# Reviewing a minibinder against a bacterial MBL fold metallo-hydrolase

The binder covers a surface made mostly of loops on its target, a bacterial MBL fold metallo-hydrolase. A histidine-rich loop offers exposed backbone for hydrogen bonding, while nearby lie aliphatic side chains, tyrosines, an arginine and the edges of helices.

Target sequence: MKNIILMLTSCLATLSAFSQTDYKIENITIKPIEHATFEINWKGKTFLFDPSVPAEKLRDIPPPQLIFITDIHGDHLNLTTLKGLNLDKATIVASQAVADSLPAELLNKTHVLNNGQSIKLADINIEAIPMYNLPESDSAYHVKGRGNGYVLTLDNRRIYISGDTEDTPEMRDLENIWMAFICMNQPYTMSVEQAAEAVLDFRPKIVFPYHYRGQDGKSDVNQFKQLVNQTDSTITVYTHDWYNGQ

Starting binder, 71 residues: MTIDEAYRKFLPIANQFLEKHPDGDPDDEKSLEAFIEFFYENVKDDEDLELLKEFFKDDENAKKFFRFLYI

This is the structural model for those sequences.
Amino acid sequence: MKNIILMLTSCLATLSAFSQTDYKIENITIKPIEHATFEINWKGKTFLFDPSVPAEKLRDIPPPQLIFITDIHGDHLNLTTLKGLNLDKATIVASQAVADSLPAELLNKTHVLNNGQSIKLADINIEAIPMYNLPESDSAYHVKGRGNGYVLTLDNRRIYISGDTEDTPEMRDLENIWMAFICMNQPYTMSVEQAAEAVLDFRPKIVFPYHYRGQDGKSDVNQFKQLVNQTDSTITVYTHDWYNGQ
Amino acid sequence: MTIDEAYRKFLPIANQFLEKHPDGDPDDEKSLEAFIEFFYENVKDDEDLELLKEFFKDDENAKKFFRFLYI
């Protein structure tokens, strides 16, 4: 009896270690995976973002209709991962700079969308938002025009994915954002204070801090939540662990 | 050659390194040395290898290239 309980506890702990927390909010399911990689399910459609994790972590994902890539950096763009996906129904949405890095078999499935452009695909509206460091510089880690943040409109719900960016005028001027995924990885992007100030400018209803592992470790996402909620307690902040305890 | 041009040219090898080192420290000197050696071992075209060696002579190029895997 005692050994059976220990074995069941080990199995449950192992199952919990492999289970991902899904966020079911209205008819939208958010499935965080790792770092900047995540999945959205909506109306039987699968949207995949920055799939850069080993293919084994993506084996149970339904064939995506849309794959969004924010930048050329290795933690957003992985050619081996992309080639390992079921792309039969997929359109890759990416900037020209990302598309320039794609081999022909992936490029043939790619719709290029550059900053400020919009398109309708898979019954959603997609807007490409600039993502870049401040002050602007050709030597910055994230130069303006190379990558995309995205705003997706699912029915009447606007979802913002920041990519790797600082609190640009375009971010601070966003309107009617329901849910936002916001990076904060020092020194490459925003501090938690910068990110909190930006969120308090455009006031989404729901925020997921993501992409928050930087040079000196993980940003304090609980401090981010506290800074936001001290000023606006109506904003829901989901401090998900995007690194599986690592 | 610019950092972006080098990165696009050698992206497949960069992805292979990231898969082996998903938790790498882009600011650690030993990790940077392992990264450089990985590229020298895996770039097979002699002309490309010479371009890469010349590019990595500037220590800042190598560091920035390595950071691009994680940021």

All structures and outcomes here are computed from models of the interface, and none is measured.

The binder's first helix runs past the target's Ile72 and Leu79. Its fourth helix and terminal residue meet the target's His73 to Asp75, Tyr141 and Tyr188. Each variant is made from the best design so far and compared with it. Swapped residues always belong to the binder, and the residues they touch belong to the target.

## Arg8Tyr/Phe68Leu

Arg8, in the first helix, lies against the target's Asp100 and Ser101. Phe68, in the fourth, rests on His73 and bonds backbone to backbone with Gly74. The variant ranks lower than the starting design.

Tyr8 adds contact with Ile72 and a hydrogen bond to the Ala97 backbone, while Leu68 keeps the old partners. These contacts do not explain the loss, though leucine may cover His73 less well than a ring.

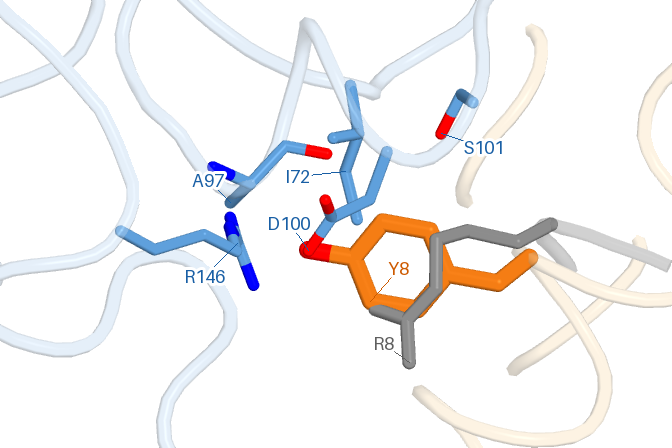
Arg8Tyr, with the old side chain gray, the new one orange, and target residues including Ile72, Ala97 and Asp100 blue. Only one of the repeated predictions is pictured each time, with dashes for its possible hydrogen bonds; some don't hold up in repeat predictions, and the text doesn't count them.

## Arg8Met/Phe68Tyr

Again the swaps replace Arg8, beside the target's Asp100 and Ser101, and Phe68, on His73. This variant is predicted to bind far more tightly, and both swaps are carried forward.

Met8 settles against Ile72. Tyr68 keeps the phenylalanine's contacts, touches Tyr141 and hydrogen-bonds to Arg146, although the binder's Ile71 loses its bond to Asp75. Both the nonpolar pairing with Ile72 and the new hydroxyl plausibly help, but their shares cannot be separated.

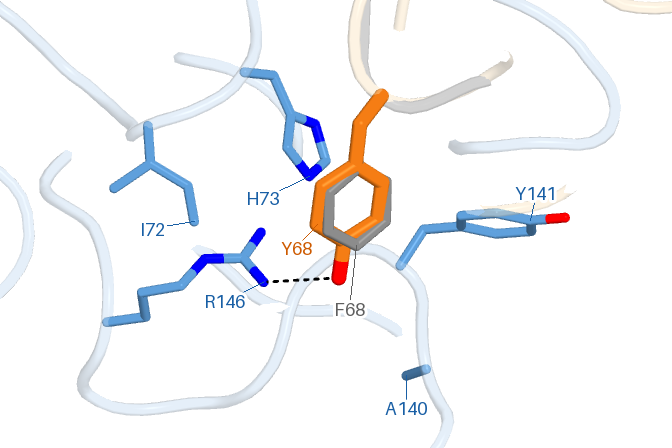
Phe68Tyr beside the target's His73, Tyr141 and Arg146.

## Leu11Ile/Leu69Met

Leu11, in the first helix, touches the target's Leu77 and Leu79, and Leu69, in the fourth, shares a backbone hydrogen bond with Asp75. The pair comes out ahead in the prediction and joins the best design so far.

Ile11 touches only Leu79, and Met69 keeps the backbone bond. Elsewhere in the binder, Met8 reaches Asp100 and Ile71 regains its bond to Asp75, so the gain may reflect a small change in how the helices sit.

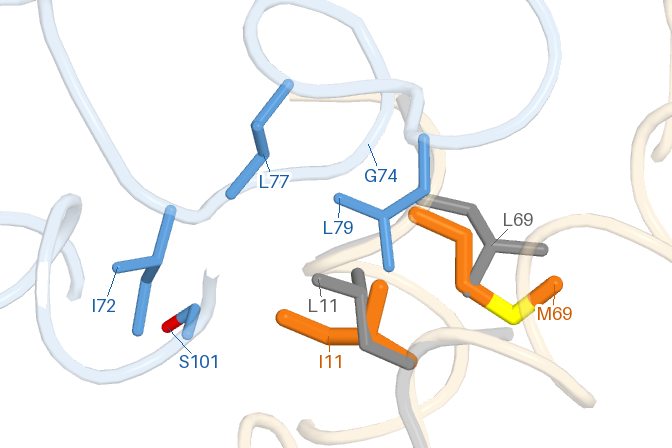
Leu11Ile/Leu69Met with the target's Gly74, Leu77 and Leu79.

## Asp4Ala/Arg67Lys

Asp4, early in the first helix, touches the target's Ile72 and forms a salt bridge with Arg146. Arg67, in the fourth, lies against Tyr141 and Tyr188, hydrogen-bonding to the former. The variant ranks far lower.

It cannot be placed reliably on the target, so its contacts are unknown. Alanine cannot form the salt bridge, a likely cost, though the lysine may also contribute.

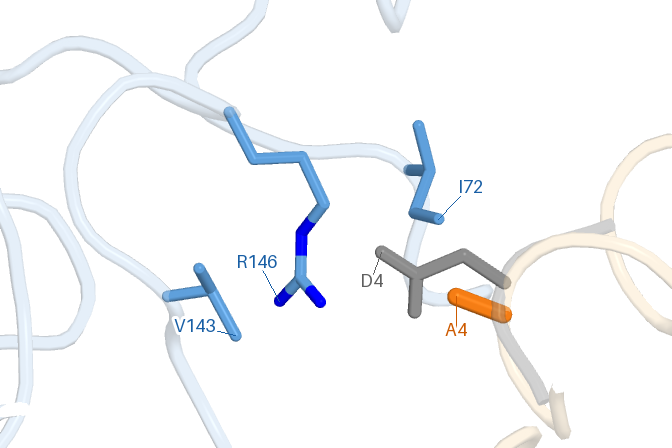
Asp4Ala near the target's Ile72, Val143 and Arg146.

## Asp4Thr/Asn15Asp

Asp4 pairs with the target's Arg146, while Asn15, farther along the same helix, touches Asn78 and bonds to the Leu79 backbone. Predicted binding is weaker.

Asp15 keeps the asparagine's contacts. Thr4 still hydrogen-bonds to Arg146 but gives up the charge pairing and the Ile72 contact, suggesting that a neutral bond is an incomplete substitute.

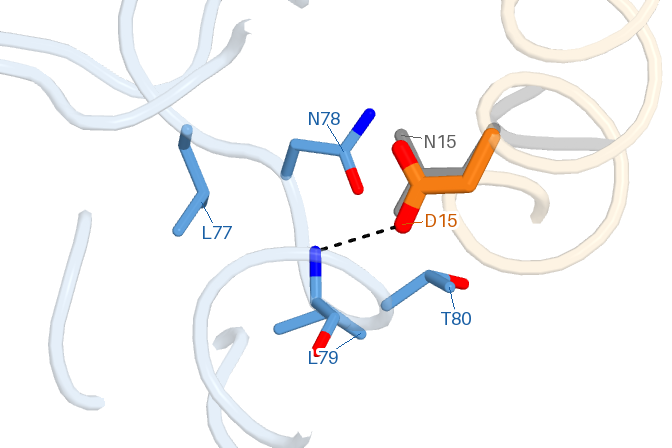
Asn15Asp beside the target's Asn78 and Leu79.

## Arg67Leu/Tyr68Phe

Arg67 contacts the target's Tyr141 and Tyr188, and the Tyr68 side chain meets His73, Tyr141 and Arg146. The prediction is essentially level, and the best design so far stays unchanged.

Leu67 lies against both tyrosines without a hydrogen bond. Phe68 keeps His73 and the Gly74 backbone bond but loses Tyr141 and Arg146. Either the lost contacts matter little, or leucine makes up for the missing hydroxyl.

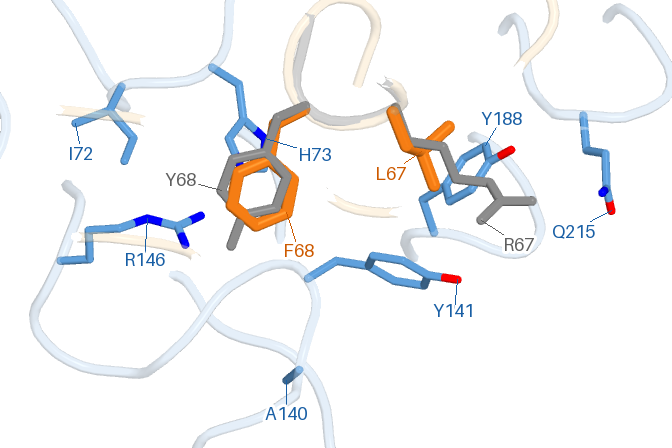
Arg67Leu/Tyr68Phe among the target's His73, Tyr141, Arg146 and Tyr188.

## Asn15Gln/Arg67Phe

Asn15 bonds to the target's Leu79 backbone, and Arg67 spans Tyr141 and Tyr188. With these swaps the design falls far behind in the prediction.

Gln15 adds a bond to the Leu77 backbone, but Phe67 leaves Tyr141 and only grazes Tyr188. The binder's Met8, Leu18 and Asp27 also lose contacts. A rigid ring at position 67 may fit poorly, or the longer glutamine may displace the helix.

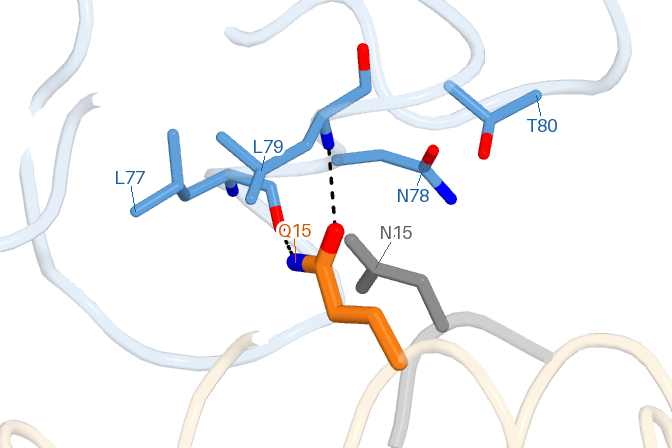
Asn15Gln along the target's Leu77 to Thr80.

## Asp4Tyr/Tyr70Lys

Asp4 holds the salt bridge to the target's Arg146, whereas Tyr70, in the fourth helix, only brushes His35 and Asp75. The variant is predicted to bind much more weakly.

No dependable bound arrangement emerges. Trading the acid for a bulky ring could be responsible, but Tyr70 may also matter more than its light contacts imply.

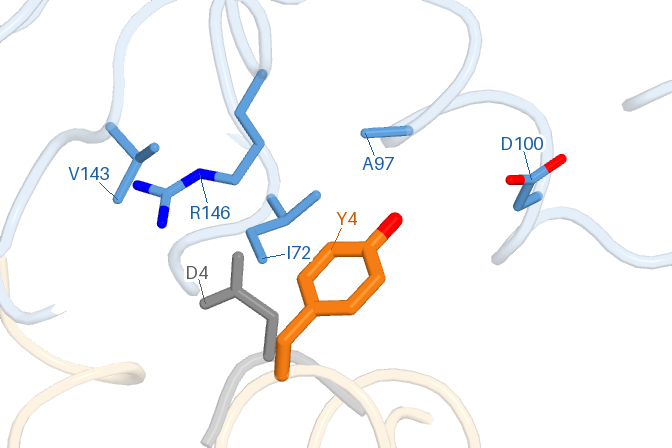
Asp4Tyr with the target's Ile72, Asp100 and Arg146.

## Asn15Leu/Ile71Val

Asn15 hydrogen-bonds to the target's Leu79 backbone. The terminal Ile71 nestles among His73, Tyr141 and Tyr188, its backbone bonded to Asp75. This combination ranks far lower.

The modelled complex is too uncertain to read. Leucine cannot supply the side-chain hydrogen bond and valine offers the rings less surface, so either swap could hurt.

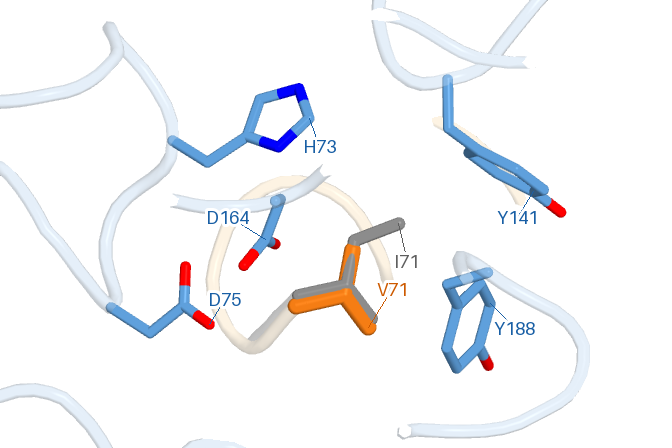
Ile71Val among the target's His73, Tyr141 and Tyr188.

## Asp4Asn/Met8Tyr

Asp4 pairs with the target's Arg146, and Met8 touches Ile72, Ala97 and Asp100. The prediction puts the variant far behind.

Asn4 hydrogen-bonds to Arg146 and the backbones of Asp138 and Ala140, and Tyr8 bonds to Asp100. Meanwhile the binder's Ile11 moves from Leu79 to Ile72 and Ser101. The added bonds apparently fail to repay a lost salt bridge and a shifted helix.

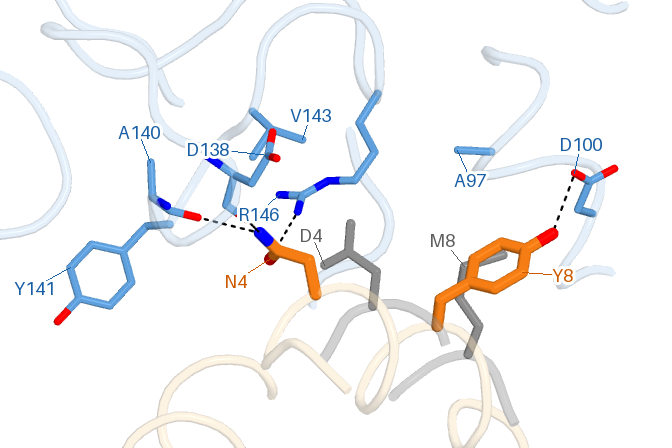
Asp4Asn/Met8Tyr with the target's Asp100, Asp138, Ala140 and Arg146.

## Leu18Val/Arg67Asn

Leu18, late in the first helix, rests on the target's Gly74, and Arg67 on Tyr141 and Tyr188. The variant is expected to bind more weakly.

Asn67 hydrogen-bonds to both tyrosines, but Val18 has no lasting contact and the binder's Met69 loses its backbone bond to Asp75. A looser hold on the histidine-rich loop is a plausible cause.

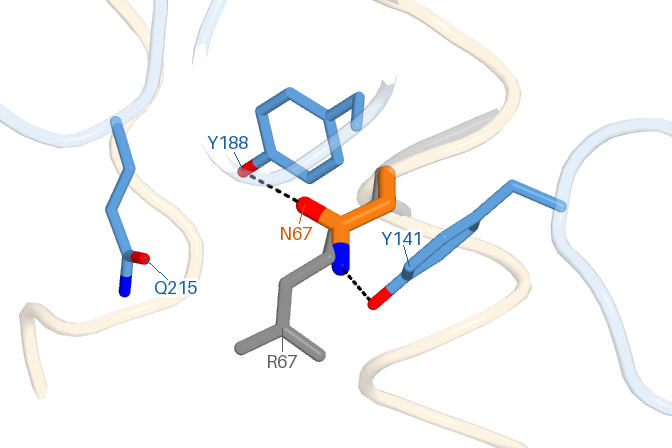
Arg67Asn beside the target's Tyr141, Tyr188 and Gln215.

## Ile11Met/Tyr68Asp

Ile11 touches the target's Leu79, while Tyr68 lies against His73 and Tyr141 and bonds to Arg146. The result ranks much lower.

Its position on the target is uncertain. Aspartate might in principle attract Arg146, but it removes the ring that covers His73, which may be the larger effect. The part played by Met11 is unresolved.

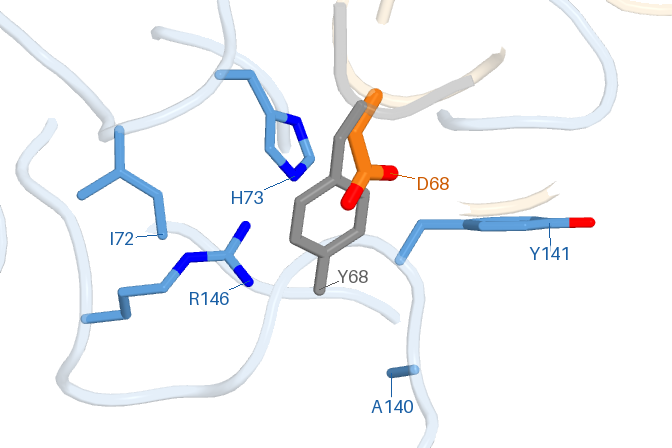
Tyr68Asp near the target's His73, Tyr141 and Arg146.

## Lys64Leu/Tyr68Leu

Lys64, in the fourth helix, bonds to the target's Ser139 backbone and touches Tyr141. Tyr68 reaches His73, Tyr141 and Arg146. These swaps come out behind in the prediction.

Leu64 retains only Tyr141, and Leu68 loses Tyr141 and Arg146. Removing the polar links probably costs something, and the result agrees with the earlier hint that position 68 prefers a ring.

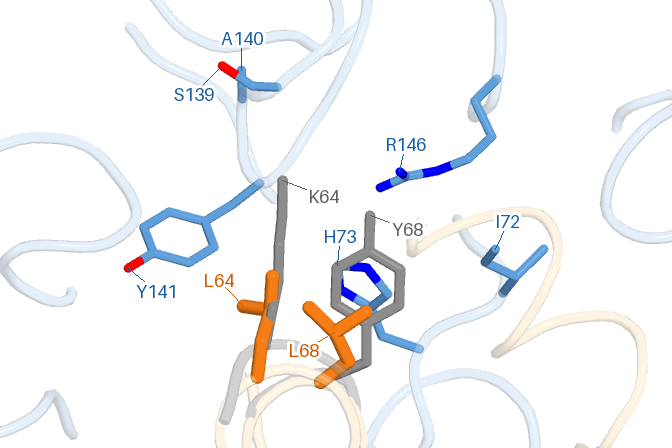
Lys64Leu/Tyr68Leu with the target's His73, Ser139, Tyr141 and Arg146.

## Asp4Met/Arg67Tyr

Asp4 meets the target's Ile72 and Arg146, and Arg67 hydrogen-bonds to Tyr141. Modelled binding is far weaker.

Met4 merely leans on Arg146. Tyr67 touches Tyr141 and Tyr188 without a hydrogen bond, and the binder's Tyr68 loses Tyr141. The missing charge pair is again a likely cause, perhaps compounded by a bulky ring at position 67.

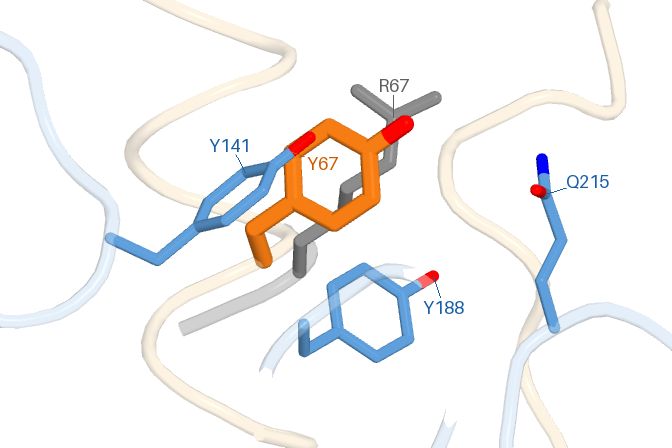
Arg67Tyr beside the target's Tyr141 and Tyr188.

## Ile11Trp/Met69Tyr

Ile11 sits on the target's Leu79, and Met69 bonds through its backbone to Asp75. The variant drops far down the ranking.

The prediction settles on no trustworthy placement. Both new side chains are large aromatics, and tryptophan in particular may not fit between the helix and the target.

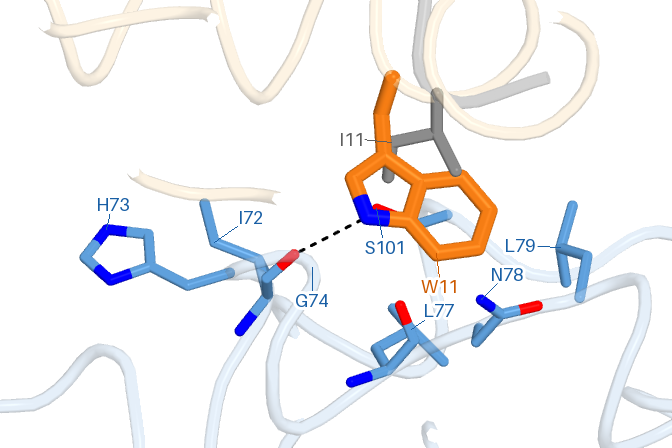
Ile11Trp with the target's Ile72, Leu77 and Leu79.

## Leu18Asn/Ile71Leu

Leu18 touches the target's Gly74, and Ile71 contacts His73, Tyr141 and Tyr188. This pair is predicted to bind more weakly.

Leu71 keeps those partners and adds bonds from its backbone to His76 and His211, while Asn18 makes no consistent contact. As with valine, the loss at position 18 may be to blame, although the altered shape at position 71 could also count.

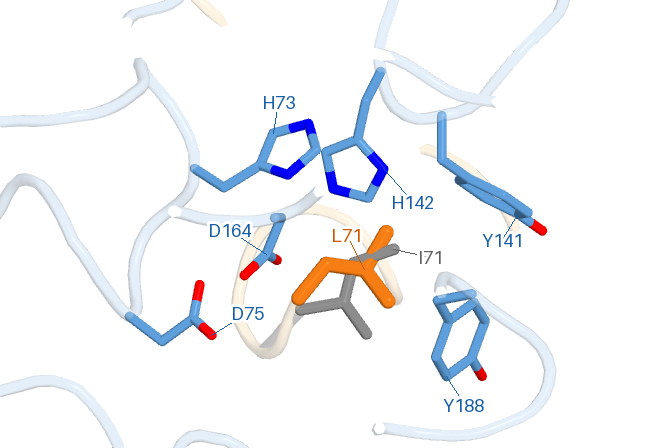
Ile71Leu among the target's His73, Asp75, Tyr141 and Tyr188.

## Leu18Lys/Arg67Leu

Leu18 lies on the target's Gly74, and Arg67 against Tyr141 and Tyr188. The variant ranks higher and becomes the best design so far.

Lys18 only skims Gly74 and Asp75, and Leu67 touches both tyrosines. The binder's Asn15 gains a bond to the Leu77 backbone, while its Asp27 loses Gln215 and its Tyr68 loses Tyr141. The contacts alone hardly explain the gain. Lysine may be drawn to Asp75's charge, and leucine may suit the aromatic faces.

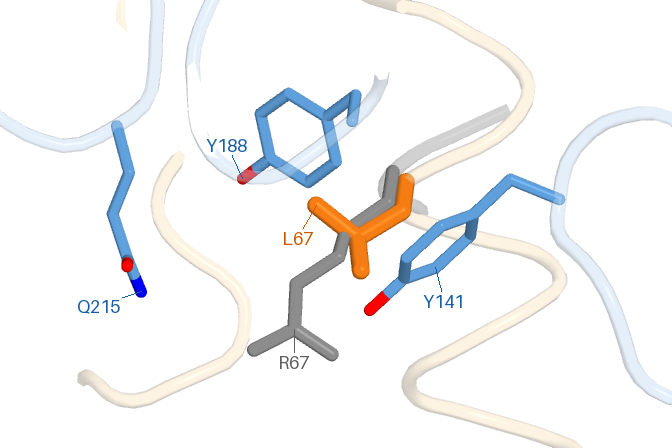
Arg67Leu beside the target's Tyr141, Tyr188 and Gln215.

## Tyr7Ser/Ile11Val

Tyr7, in the first helix, covers the target's Ile72 and bonds to the Gly74 backbone, while Ile11 touches Leu79. The variant comes out far behind in the prediction.

Its contacts cannot be assigned with confidence. Both swaps shrink side chains on the helix's binding face, probably removing nonpolar surface, and serine is likely too short to reach Gly74.

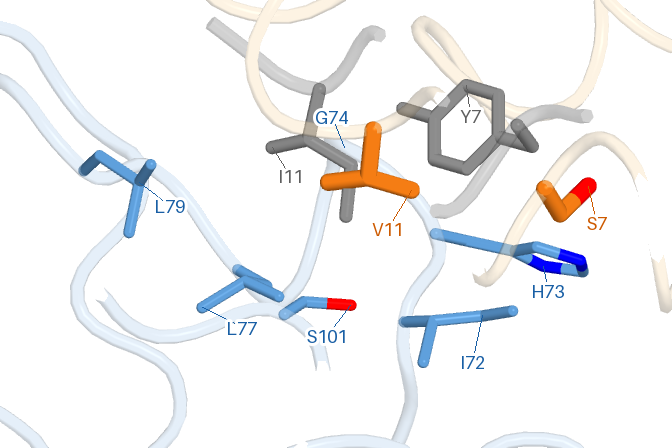
Tyr7Ser/Ile11Val with the target's Ile72, Gly74 and Leu79.

## Arg8Met/Leu11Ile/Leu18Lys/Arg67Leu/Phe68Tyr/Leu69Met

The best design overall carries these swaps. It ranks far above the starting design, and its interface is predicted with confidence.

Final sequence: MTIDEAYMKFIPIANQFKEKHPDGDPDDEKSLEAFIEFFYENVKDDEDLELLKEFFKDDENAKKFFLYMYI

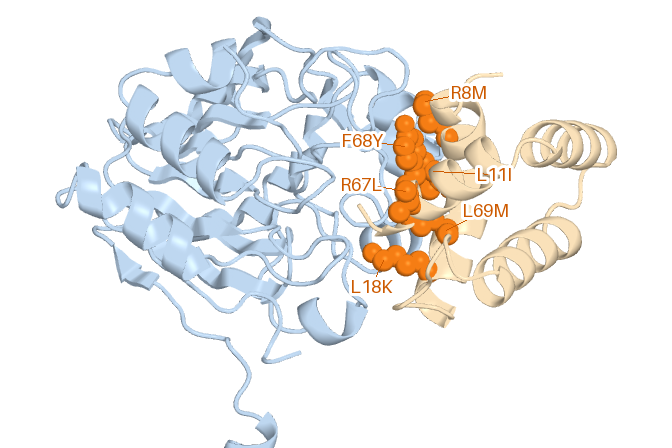
The whole final complex, with the target pale blue, the binder pale orange and side chains that differ from the start as orange spheres.

## What this target wants from a binder

Every variant changes two residues, so preferences at single positions are inferences. On the binder's first helix, the predictions favor Asp4 opposite the target's Arg146: every variant without this acid ranks lower, even when hydrogen bonds replace the salt bridge. They also favor Tyr7 and medium-sized nonpolar side chains, Met8 and Ile11, over the target's Ile72 and Leu79. The short amide of Asn15 suits the target's exposed backbone, and position 18 appears to need reach, with lysine favored near the target's Asp75.

At the binder's other end, the predictions favor a ring at position 68 against the target's His73, with tyrosine also reaching Arg146. Aliphatic Leu67 and Ile71 suit the target's Tyr141 and Tyr188, though arginine also serves at position 67, and Lys64 supplies a bond to the Ser139 backbone.

The changes to avoid in the binder, on these predictions, are neutralizing position 4, placing aromatics at 8, 11 or 67, shrinking 7 and 11 together, and removing the ring at 68. Extra hydrogen bonds alone are a poor guide, since several variants gain them and still rank lower.